Redesigning an antibody Fv against an archaeal uL15/eL18-domain ribosomal protein

The target is a uL15/eL18 domain-containing protein of the large ribosomal subunit from Nitrososphaerota, and the binder is an antibody Fv with a heavy chain (HC) and a light chain (LC). The site poses a problem of mixed chemistry. Lysines and arginines (K55, K73, R85, K103, K108) lie among acids (D81, E89, E93, E99, D104), with tyrosines Y84, Y95, Y96 and Y100 between them. A side chain that suits one neighbor may therefore offend the next, and burying a charge without a partner is costly.

Everything here, structures and changes in binding alike, was computed, and nothing was measured. Residues are numbered sequentially along each chain as shown. At each step, one or two edits were made to the parent, meaning the best design up to that point.

Target sequence: MSGSEKRRALCIKVRRMAKRSRFWAAVLRHLEASSRRMRAVNIYRLNGVDAPAGKVLVVGKLLGGGSLKRPLKVVAFDFSDAAYRKVLEAGGEAYYLEEYIDKDGSSKGLVIVG

Starting binder: VH: QVQLQQPGTELVKPGASVKLSCKASGYTFTSPYMHWVKQRPGQGLEWIGHINTVDGDTNYNEKFKRMATLTVDKSSSTAYMQLSSLTSEDSAVYYCARSYMEDNKLTQYWGQGTSVTVSS VL: EIQMTQTTSSLSASLGDRVTISCRASQDVRKAVNWYQQKPDGTVKLLIYYASRLYSGVPSRFSGSGSGTDYSLTISNLEQEDIATYFCQQLDSFSSTFGGGTKLEIK

Predicted structure:
Amino acid sequence: MSGSEKRRALCIKVRRMAKRSRFWAAVLRHLEASSRRMRAVNIYRLNGVDAPAGKVLVVGKLLGGGSLKRPLKVVAFDFSDAAYRKVLEAGGEAYYLEEYIDKDGSSKGLVIVG
Amino acid sequence: QVQLQQPGTELVKPGASVKLSCKASGYTFTSPYMHWVKQRPGQGLEWIGHINTVDGDTNYNEKFKRMATLTVDKSSSTAYMQLSSLTSEDSAVYYCARSYMEDNKLTQYWGQGTSVTVSS
Amino acid sequence: EIQMTQTTSSLSASLGDRVTISCRASQDVRKAVNWYQQKPDGTVKLLIYYASRLYSGVPSRFSGSGSGTDYSLTISNLEQEDIATYFCQQLDSFSSTFGGGTKLEIK
């Protein structure tokens, strides 16, 4: 399945959730705002995020630039190999957004990175 | 120095509940998650779940969802796991574990474990 | 749920030997594999994380390797204190799982 097809399928799931959740409505807006290409965010950007519960959502692809200074639970549309490694090496957790929606779906304490 | 303190033993009767504690002491933790792991005598490790000690959010292994409840008391820096409707299959050692970053190095701590015996 | 299989439950070796312990995942776990040592007294220690990264303070005779579904822990120059049970763990999925363990004994 291509990245465009995965993105479209994900938008369908998120749109349903957004009907009853302000958080998922915000996620949908981020997904739709990236009309040309999937957003890319490097690891070092996560260090400055005000996420008191240590949970972040990247609506896009996490790339491996920089180093992660604390363990985070990171949910992202996609990860580069280097980004995935660095999240785990910092003692964190890394989940694909699609999997997270199917198996958890909780927005509690999750901070959108954008 | 960070330590995770667990009581050594708990004796309970079948059908009862037990509440296990895991008290963090020493350095202020940097990872919000406390994990719980079960080990029956002569058997392997099973992940029970974890709790976010900042917001109380929990995630459970489906196998344990109906009998384990994770909570946290921030004021005492203590995480709890309540096990309900105990049977002999629940006799095991229960560990808590936590990670943090120190000088850009991952450090992981395990409690010594609480041995729970379910017996008439 | 992702299953982690350690087909060898018990292994005997001599001091100074090179020992390899295997772990197979039921699907690709993207190197999200830790290895743990559990001493006979019950103490659990992390040895290897992310398939091959040595945890701080662990002797260099311990090493890990693998990708995809196949992972291994190698102990070179086996020492008496290495008598323990060794567990792999996957951290790729939402619900983490451990292998069944491999008990290492000295001949």

In the starting model, HC D55 and D57 paired with target K55, HC M101 lay across K69, R70, P71 and A90, and the light chain covered Y84, E89 and the tyrosines around Y96.

1. Consider HC M101V together with LC R30K, a pair predicted to worsen binding. M101 is in CDR-H3, where its long side chain touched target K69, R70, P71 and A90; the valine reached only A90. R30, in CDR-L1, packed against Y84 and Y96 and hydrogen-bonded to Y96. The lysine kept the hydrogen bond and the contact with Y84 but lost its packing on Y96. The shorter valine probably left part of the surface uncovered, though the pair cannot show which edit did the harm. The parent was still the starting design.

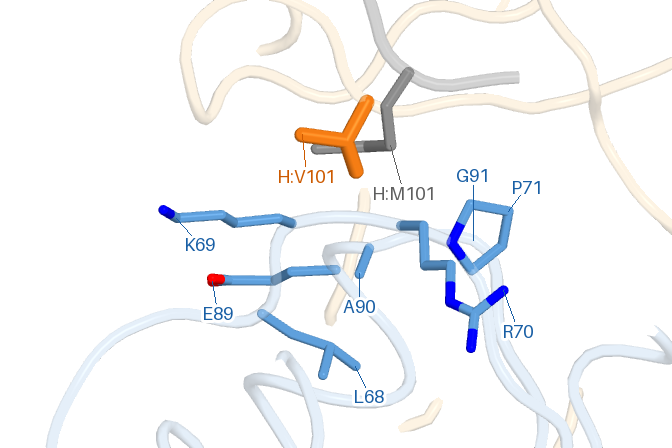
Close-up of HC M101V near target K69, R70, P71 and A90, with the old side chain in gray, the new one in orange and the target's residues in blue. Only one of the repeated predictions is pictured each time, with dashes for its possible hydrogen bonds; the text counts only contacts that most of the models share.

2. Of the two, the parent and the variant carrying LC Y50W and S93Y, the better predicted binder was the parent, by a wide margin. Y50, in CDR-L2, packed on target Y84, R85 and L88, and the tryptophan kept all three while adding E89. S93, in CDR-L3, had made only slight contact with Y95; as tyrosine it packed on E93. Meanwhile LC D92 lost its hydrogen bond to Y84. Two bulkier side chains may have been more than this part of the interface could accommodate, but the edits were not separated. The parent was unchanged.

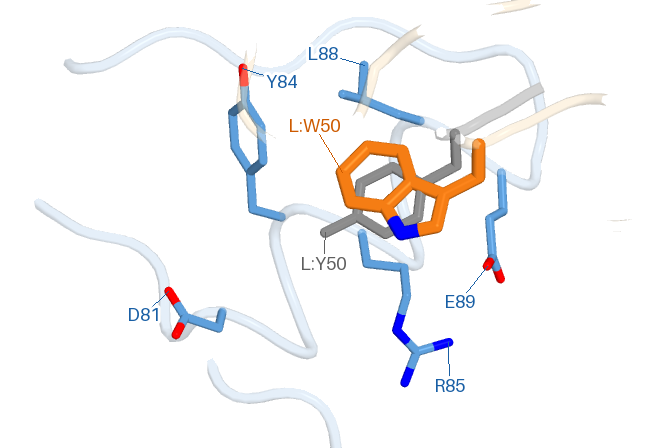
Close-up of LC Y50W with target Y84, R85, L88 and E89.

3. Introduced into the light chain, D92F gave an affinity predicted to be improved. In CDR-L3, D92 had hydrogen-bonded to target Y84. The phenylalanine gave that up and packed on Y96 instead. Nearby, LC R30 formed a salt bridge with D81 and a hydrogen bond to the backbone of F79, while losing its packing on Y96. An aromatic ring is a natural companion for a tyrosine, which probably accounts for some of the gain. This was a single edit, so the result belongs to it, and D92F was carried forward into the new parent.

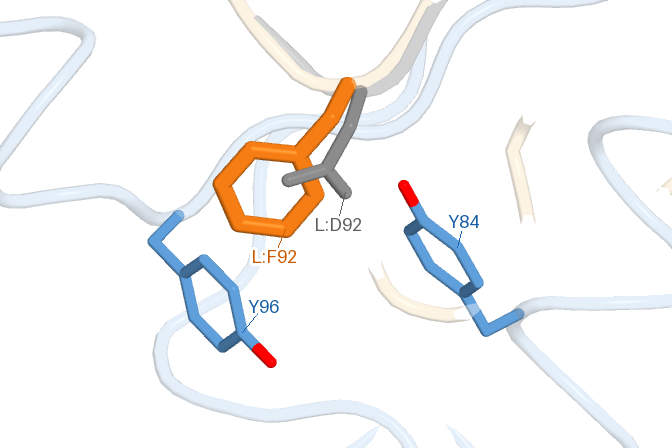
Close-up of LC D92F with target Y84 and Y96.

4. LC R30L: a worse binder, by prediction. In the new parent, R30 bridged to target D81, hydrogen-bonded to Y96 and to the backbone of F79, and packed on Y84. Leucine packed on both Y84 and Y96 but could make none of the polar contacts. The likely reason is the loss of positive charge beside an acid, which greasy contact with two tyrosines did not repay. The parent kept its arginine.

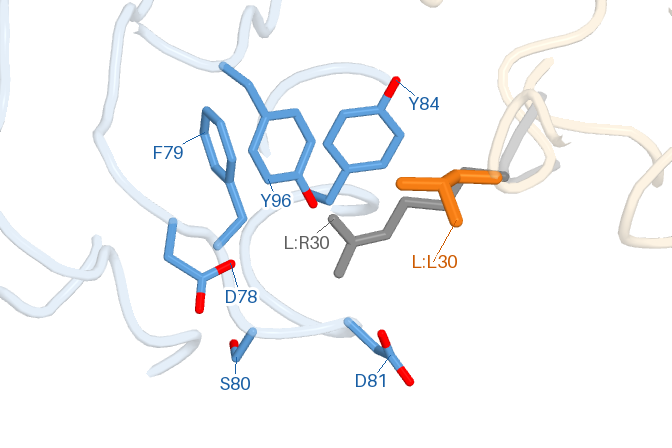
Close-up of LC R30L with target F79, D81, Y84 and Y96.

5. Let's talk about HC T30S and LC F94L. Together they were predicted to help binding. HC residue 30, in CDR-H1, only grazed target P71, both as threonine and as serine. LC F94, in CDR-L3, packed on Y95, Y100, K103 and D104; leucine kept the first three and let go of D104. Next to it, LC S93 gained a hydrogen bond to E99, and HC D57 moved from an uncomfortable position near D104 to a hydrogen bond with S106. The smaller leucine may have let its neighbors settle better, but the credit cannot be divided between the two edits. Both joined the parent.

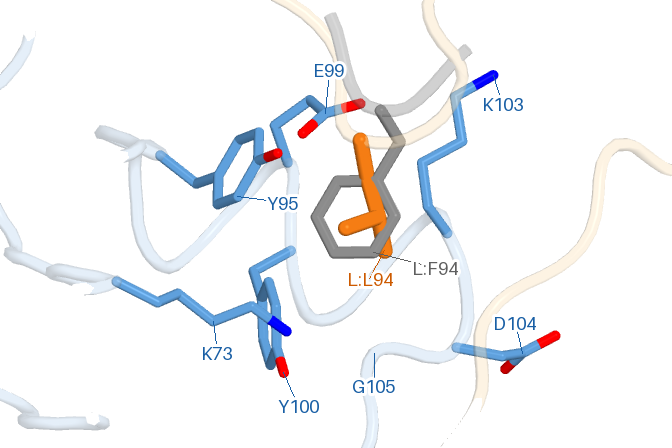
Close-up of LC F94L with target Y95, Y100, K103 and D104.

6. With HC H50K and D55H, the binder was predicted to hold the target less firmly. Both residues are in CDR-H2. H50 had hydrogen-bonded to target E93; the lysine made a salt bridge with E93 and a hydrogen bond to Y95, but also came close to K73, which carries the same charge. D55 had bridged to K55 and touched K108, and its histidine replacement packed only on A53. Losing an acid that faced lysines is the likelier cause, although the edits were tested only as a pair. The parent stayed as it was.

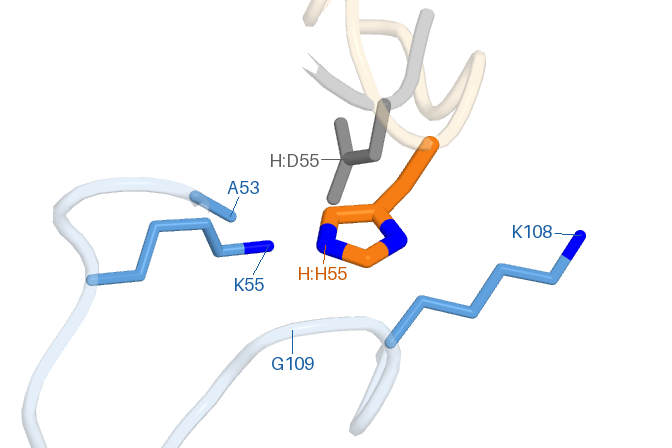
Close-up of HC D55H with target A53, K55 and K108.

7. Consider LC A32I with R53Y, which was predicted to leave binding about the same. A32, in CDR-L1, packed on target Y84, and isoleucine extended that contact to Y96. R53, in CDR-L2, sat in a salt bridge with E89 but near the like charge of R85; tyrosine simply packed on R85. LC R30 lost its contacts with D81 and F79 in this model. The added greasy contact may have offset the lost charge pairs. Neither edit was carried forward.

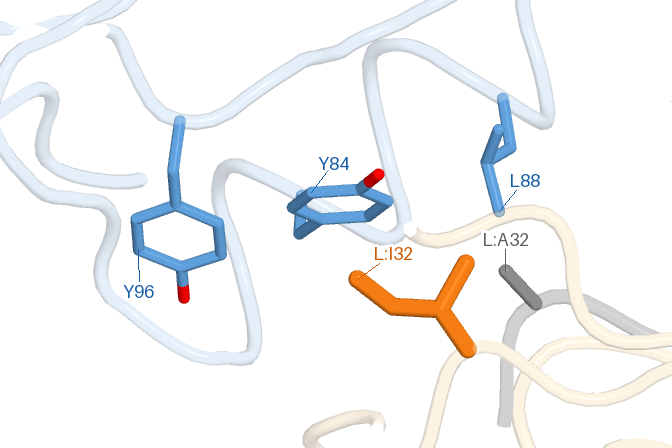
Close-up of LC A32I with target Y84, L88 and Y96.

8. Of the two, the parent and the LC Y50K plus S93K variant, the parent was by far the better predicted binder. In the parent, Y50 packed on target Y84, R85 and L88, and S93 hydrogen-bonded to E99. Neither lysine could be placed reliably in the model, so the contacts do not explain the size of the drop. All that can be said is that a tyrosine and a serine with defined partners were both replaced at once. The parent was retained.

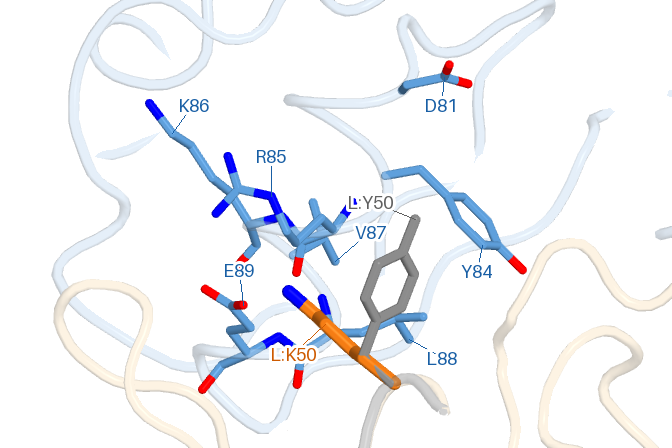
Close-up of LC Y50K, laid onto the pose of the earlier design, with target D81, Y84, R85, L88 and E89.

9. Introduced into the light chain on its own, R30K gave an affinity predicted to be improved. The lysine kept the packing on target Y84 and Y96 but dropped the arginine's salt bridge with D81 and its hydrogen bonds to Y96 and the backbone of F79. Elsewhere, HC M101 reached K69, while HC L106 and LC Y49 engaged E89. On a simple count of polar contacts this gain is unexpected, and the contacts explain it only in part. Lysine does preserve the positive charge that leucine had removed. In step 1 the same edit came with M101V and in an earlier parent, so the two results do not conflict. R30K was carried forward.

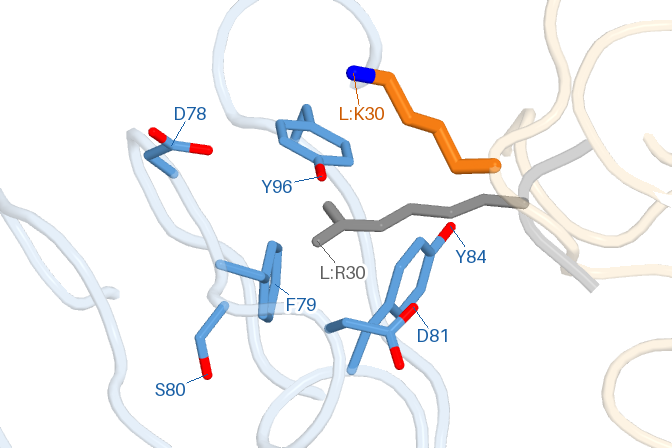
Close-up of LC R30K with target F79, D81, Y84 and Y96.

10. LC A32G: no real change in binding, by prediction. Alanine had packed on target Y84, while glycine, with no side chain, hardly met it. LC K30 also lost its packing on Y84, and LC Y50 its hydrogen bond to the backbone of D81. The alanine is small, so its own contribution was probably minor. The parent kept A32.

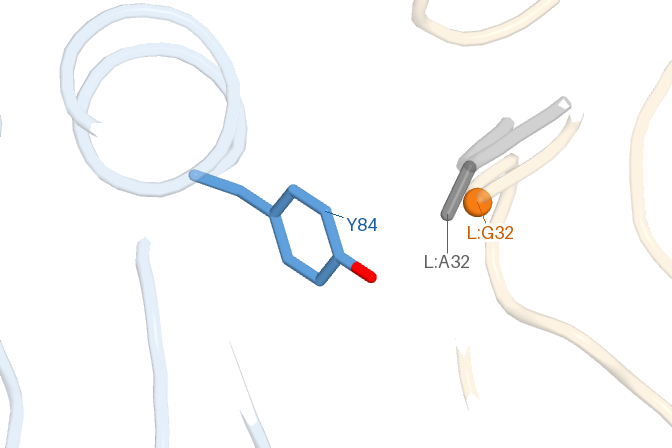
Close-up of LC A32G with target Y84.

11. Let's talk about HC N52W and LC Y50I. Together they were not predicted to change binding appreciably. N52, in CDR-H2, hydrogen-bonded to the backbone of target A53; tryptophan retained a hydrogen bond there and spread over G54, K55, L72 and K73. At LC position 50, isoleucine still packed on Y84, R85 and L88 but lost the tyrosine's hydrogen bonds to D81. HC Y33 also lost its contacts with K55 and K73. Gains on one side may have balanced losses on the other. The parent did not change.

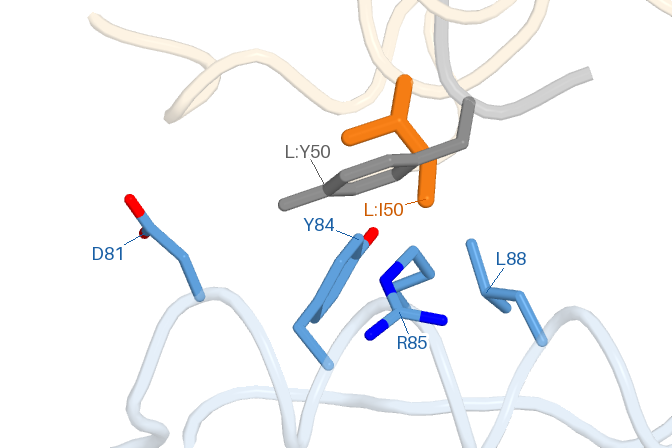
Close-up of LC Y50I with target D81, Y84, R85 and L88.

12. With LC K30Y and F92M, the binder was predicted to hold the target far less firmly. K30 had packed on target Y84 and Y96, and the tyrosine kept only Y84. F92 had packed on Y96 and E99, whereas methionine made only glancing contacts. HC Y33 and H35 also lost hydrogen bonds, to K73 and E93. Removing a positive charge and an aromatic ring together probably loosened the grip around Y96, but the shares cannot be separated. The parent kept K30 and F92.

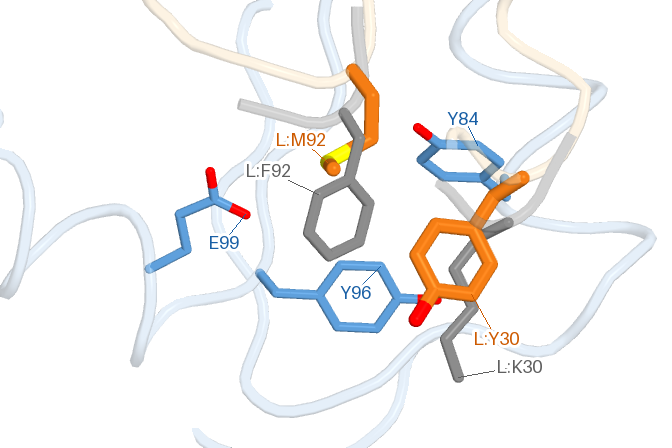
Close-up of LC K30Y and F92M with target Y84, Y96 and E99.

13. Consider HC S99Q with LC R53D, a pair predicted to leave binding about as it was. S99, in CDR-H3, packed on target G91; glutamine did too and added hydrogen bonds to the backbone of G91 and G92. LC R53 had bridged to E89 while crowding R85, and the aspartate bridged to R85 instead. With both charges available on the target, one salt bridge probably stood in for the other. The parent was left alone.

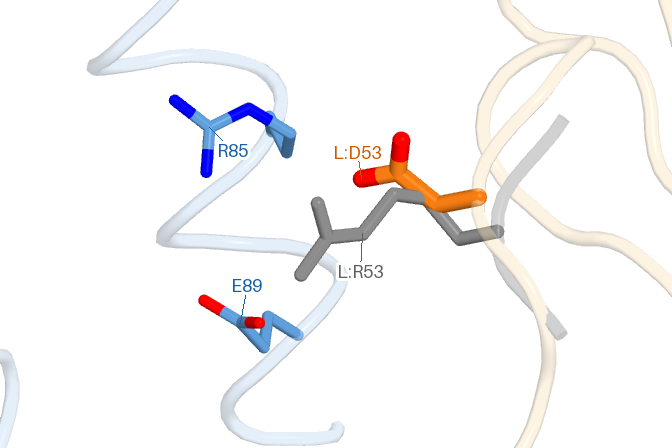
Close-up of LC R53D with target R85 and E89.

14. Of the two, the parent and the LC S93M variant, the better predicted binder was the parent, again by a wide margin. S93 hydrogen-bonded to target E99 and packed against it. Methionine packed on E99 and K103 but could not replace the hydrogen bond. HC Y33 and H35 lost theirs to K73 and E93 as well. A nonpolar side chain pressed against an acid is a plausible cause, and here the edit stood alone. S93 remained in the parent.

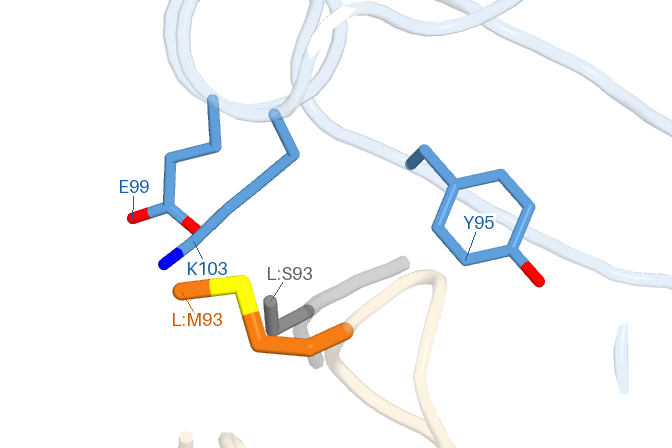
Close-up of LC S93M with target Y95, E99 and K103.

15. Introduced into the binder, HC D57M and LC R53Y gave an affinity predicted to be conserved. D57, in CDR-H2, had bridged to target K55 and hydrogen-bonded to S106; methionine kept only the packing on K108. At LC position 53, tyrosine exchanged the salt bridge with E89 for a hydrogen bond to R85. HC D55 still paired with K55, which may be why the loss of D57 was tolerated. Neither edit was adopted.

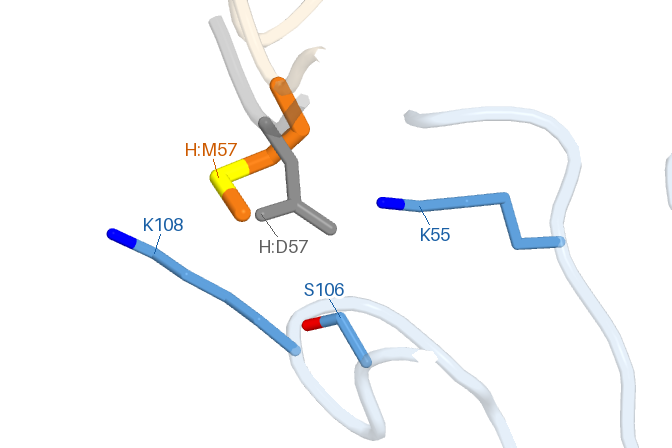
Close-up of HC D57M with target K55, S106 and K108.

16. HC L106F with LC S93H: a worse binder, by prediction. L106, in CDR-H3, packed on target E89 and shared a backbone-to-backbone hydrogen bond with it; phenylalanine lost both and packed on G91. Histidine at LC position 93 touched E99 and K103 but lost the serine's hydrogen bond to E99. The lost polar contacts with two acids probably mattered, though the pair does not say which counted more. The parent stood.

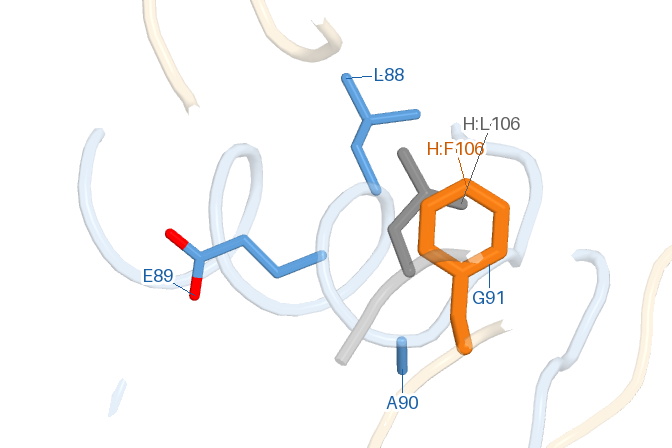
Close-up of HC L106F with target L88, E89, A90 and G91.

The best design overall was therefore the parent from step 9, which carries LC D92F, HC T30S, LC F94L and LC R30K. It was predicted to bind far better than the starting design.

Final binder: VH: QVQLQQPGTELVKPGASVKLSCKASGYTFSSPYMHWVKQRPGQGLEWIGHINTVDGDTNYNEKFKRMATLTVDKSSSTAYMQLSSLTSEDSAVYYCARSYMEDNKLTQYWGQGTSVTVSS VL: EIQMTQTTSSLSASLGDRVTISCRASQDVKKAVNWYQQKPDGTVKLLIYYASRLYSGVPSRFSGSGSGTDYSLTISNLEQEDIATYFCQQLFSLSSTFGGGTKLEIK

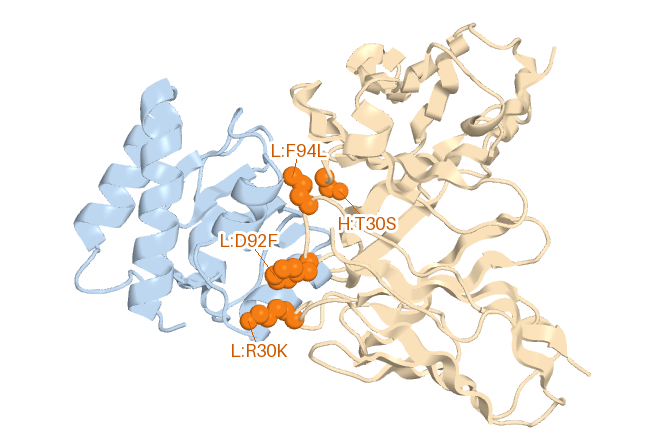
The whole final complex, with the target in pale blue, the binder in pale orange and the side chains that differ from the start shown as orange spheres.

What this target wants from a binder, as far as the predictions go, is a light chain that matches its tyrosines and acids closely. At LC position 92 they favor an aromatic ring against Y96. At position 30 they favor a positive side chain that also lies along Y84 and Y96: lysine did best in the final setting, and leucine was worse. Position 93 should stay small and polar, facing E99. Methionine alone was costly there, and tyrosine, lysine and histidine all appeared in weaker pairs. Leucine at position 94 suits Y95, Y100 and K103, although it arrived together with HC T30S.

On the heavy chain, the predictions favor keeping an acid at D55 opposite K55 and K108, a long nonpolar side chain at M101, and leucine at 106 beside E89. Each of these rests on paired edits, so the evidence is suggestive only. LC Y50 is similar: tryptophan and lysine appeared in much weaker pairs, yet isoleucine was tolerated alongside HC N52W.

Other positions looked forgiving. LC A32 accepted glycine, and LC R53 accepted tyrosine or aspartate in pairs that held steady, as did HC S99Q and D57M. The main things to avoid are a nonpolar side chain against E99, the loss of positive charge at LC position 30, and bulk added at LC position 93.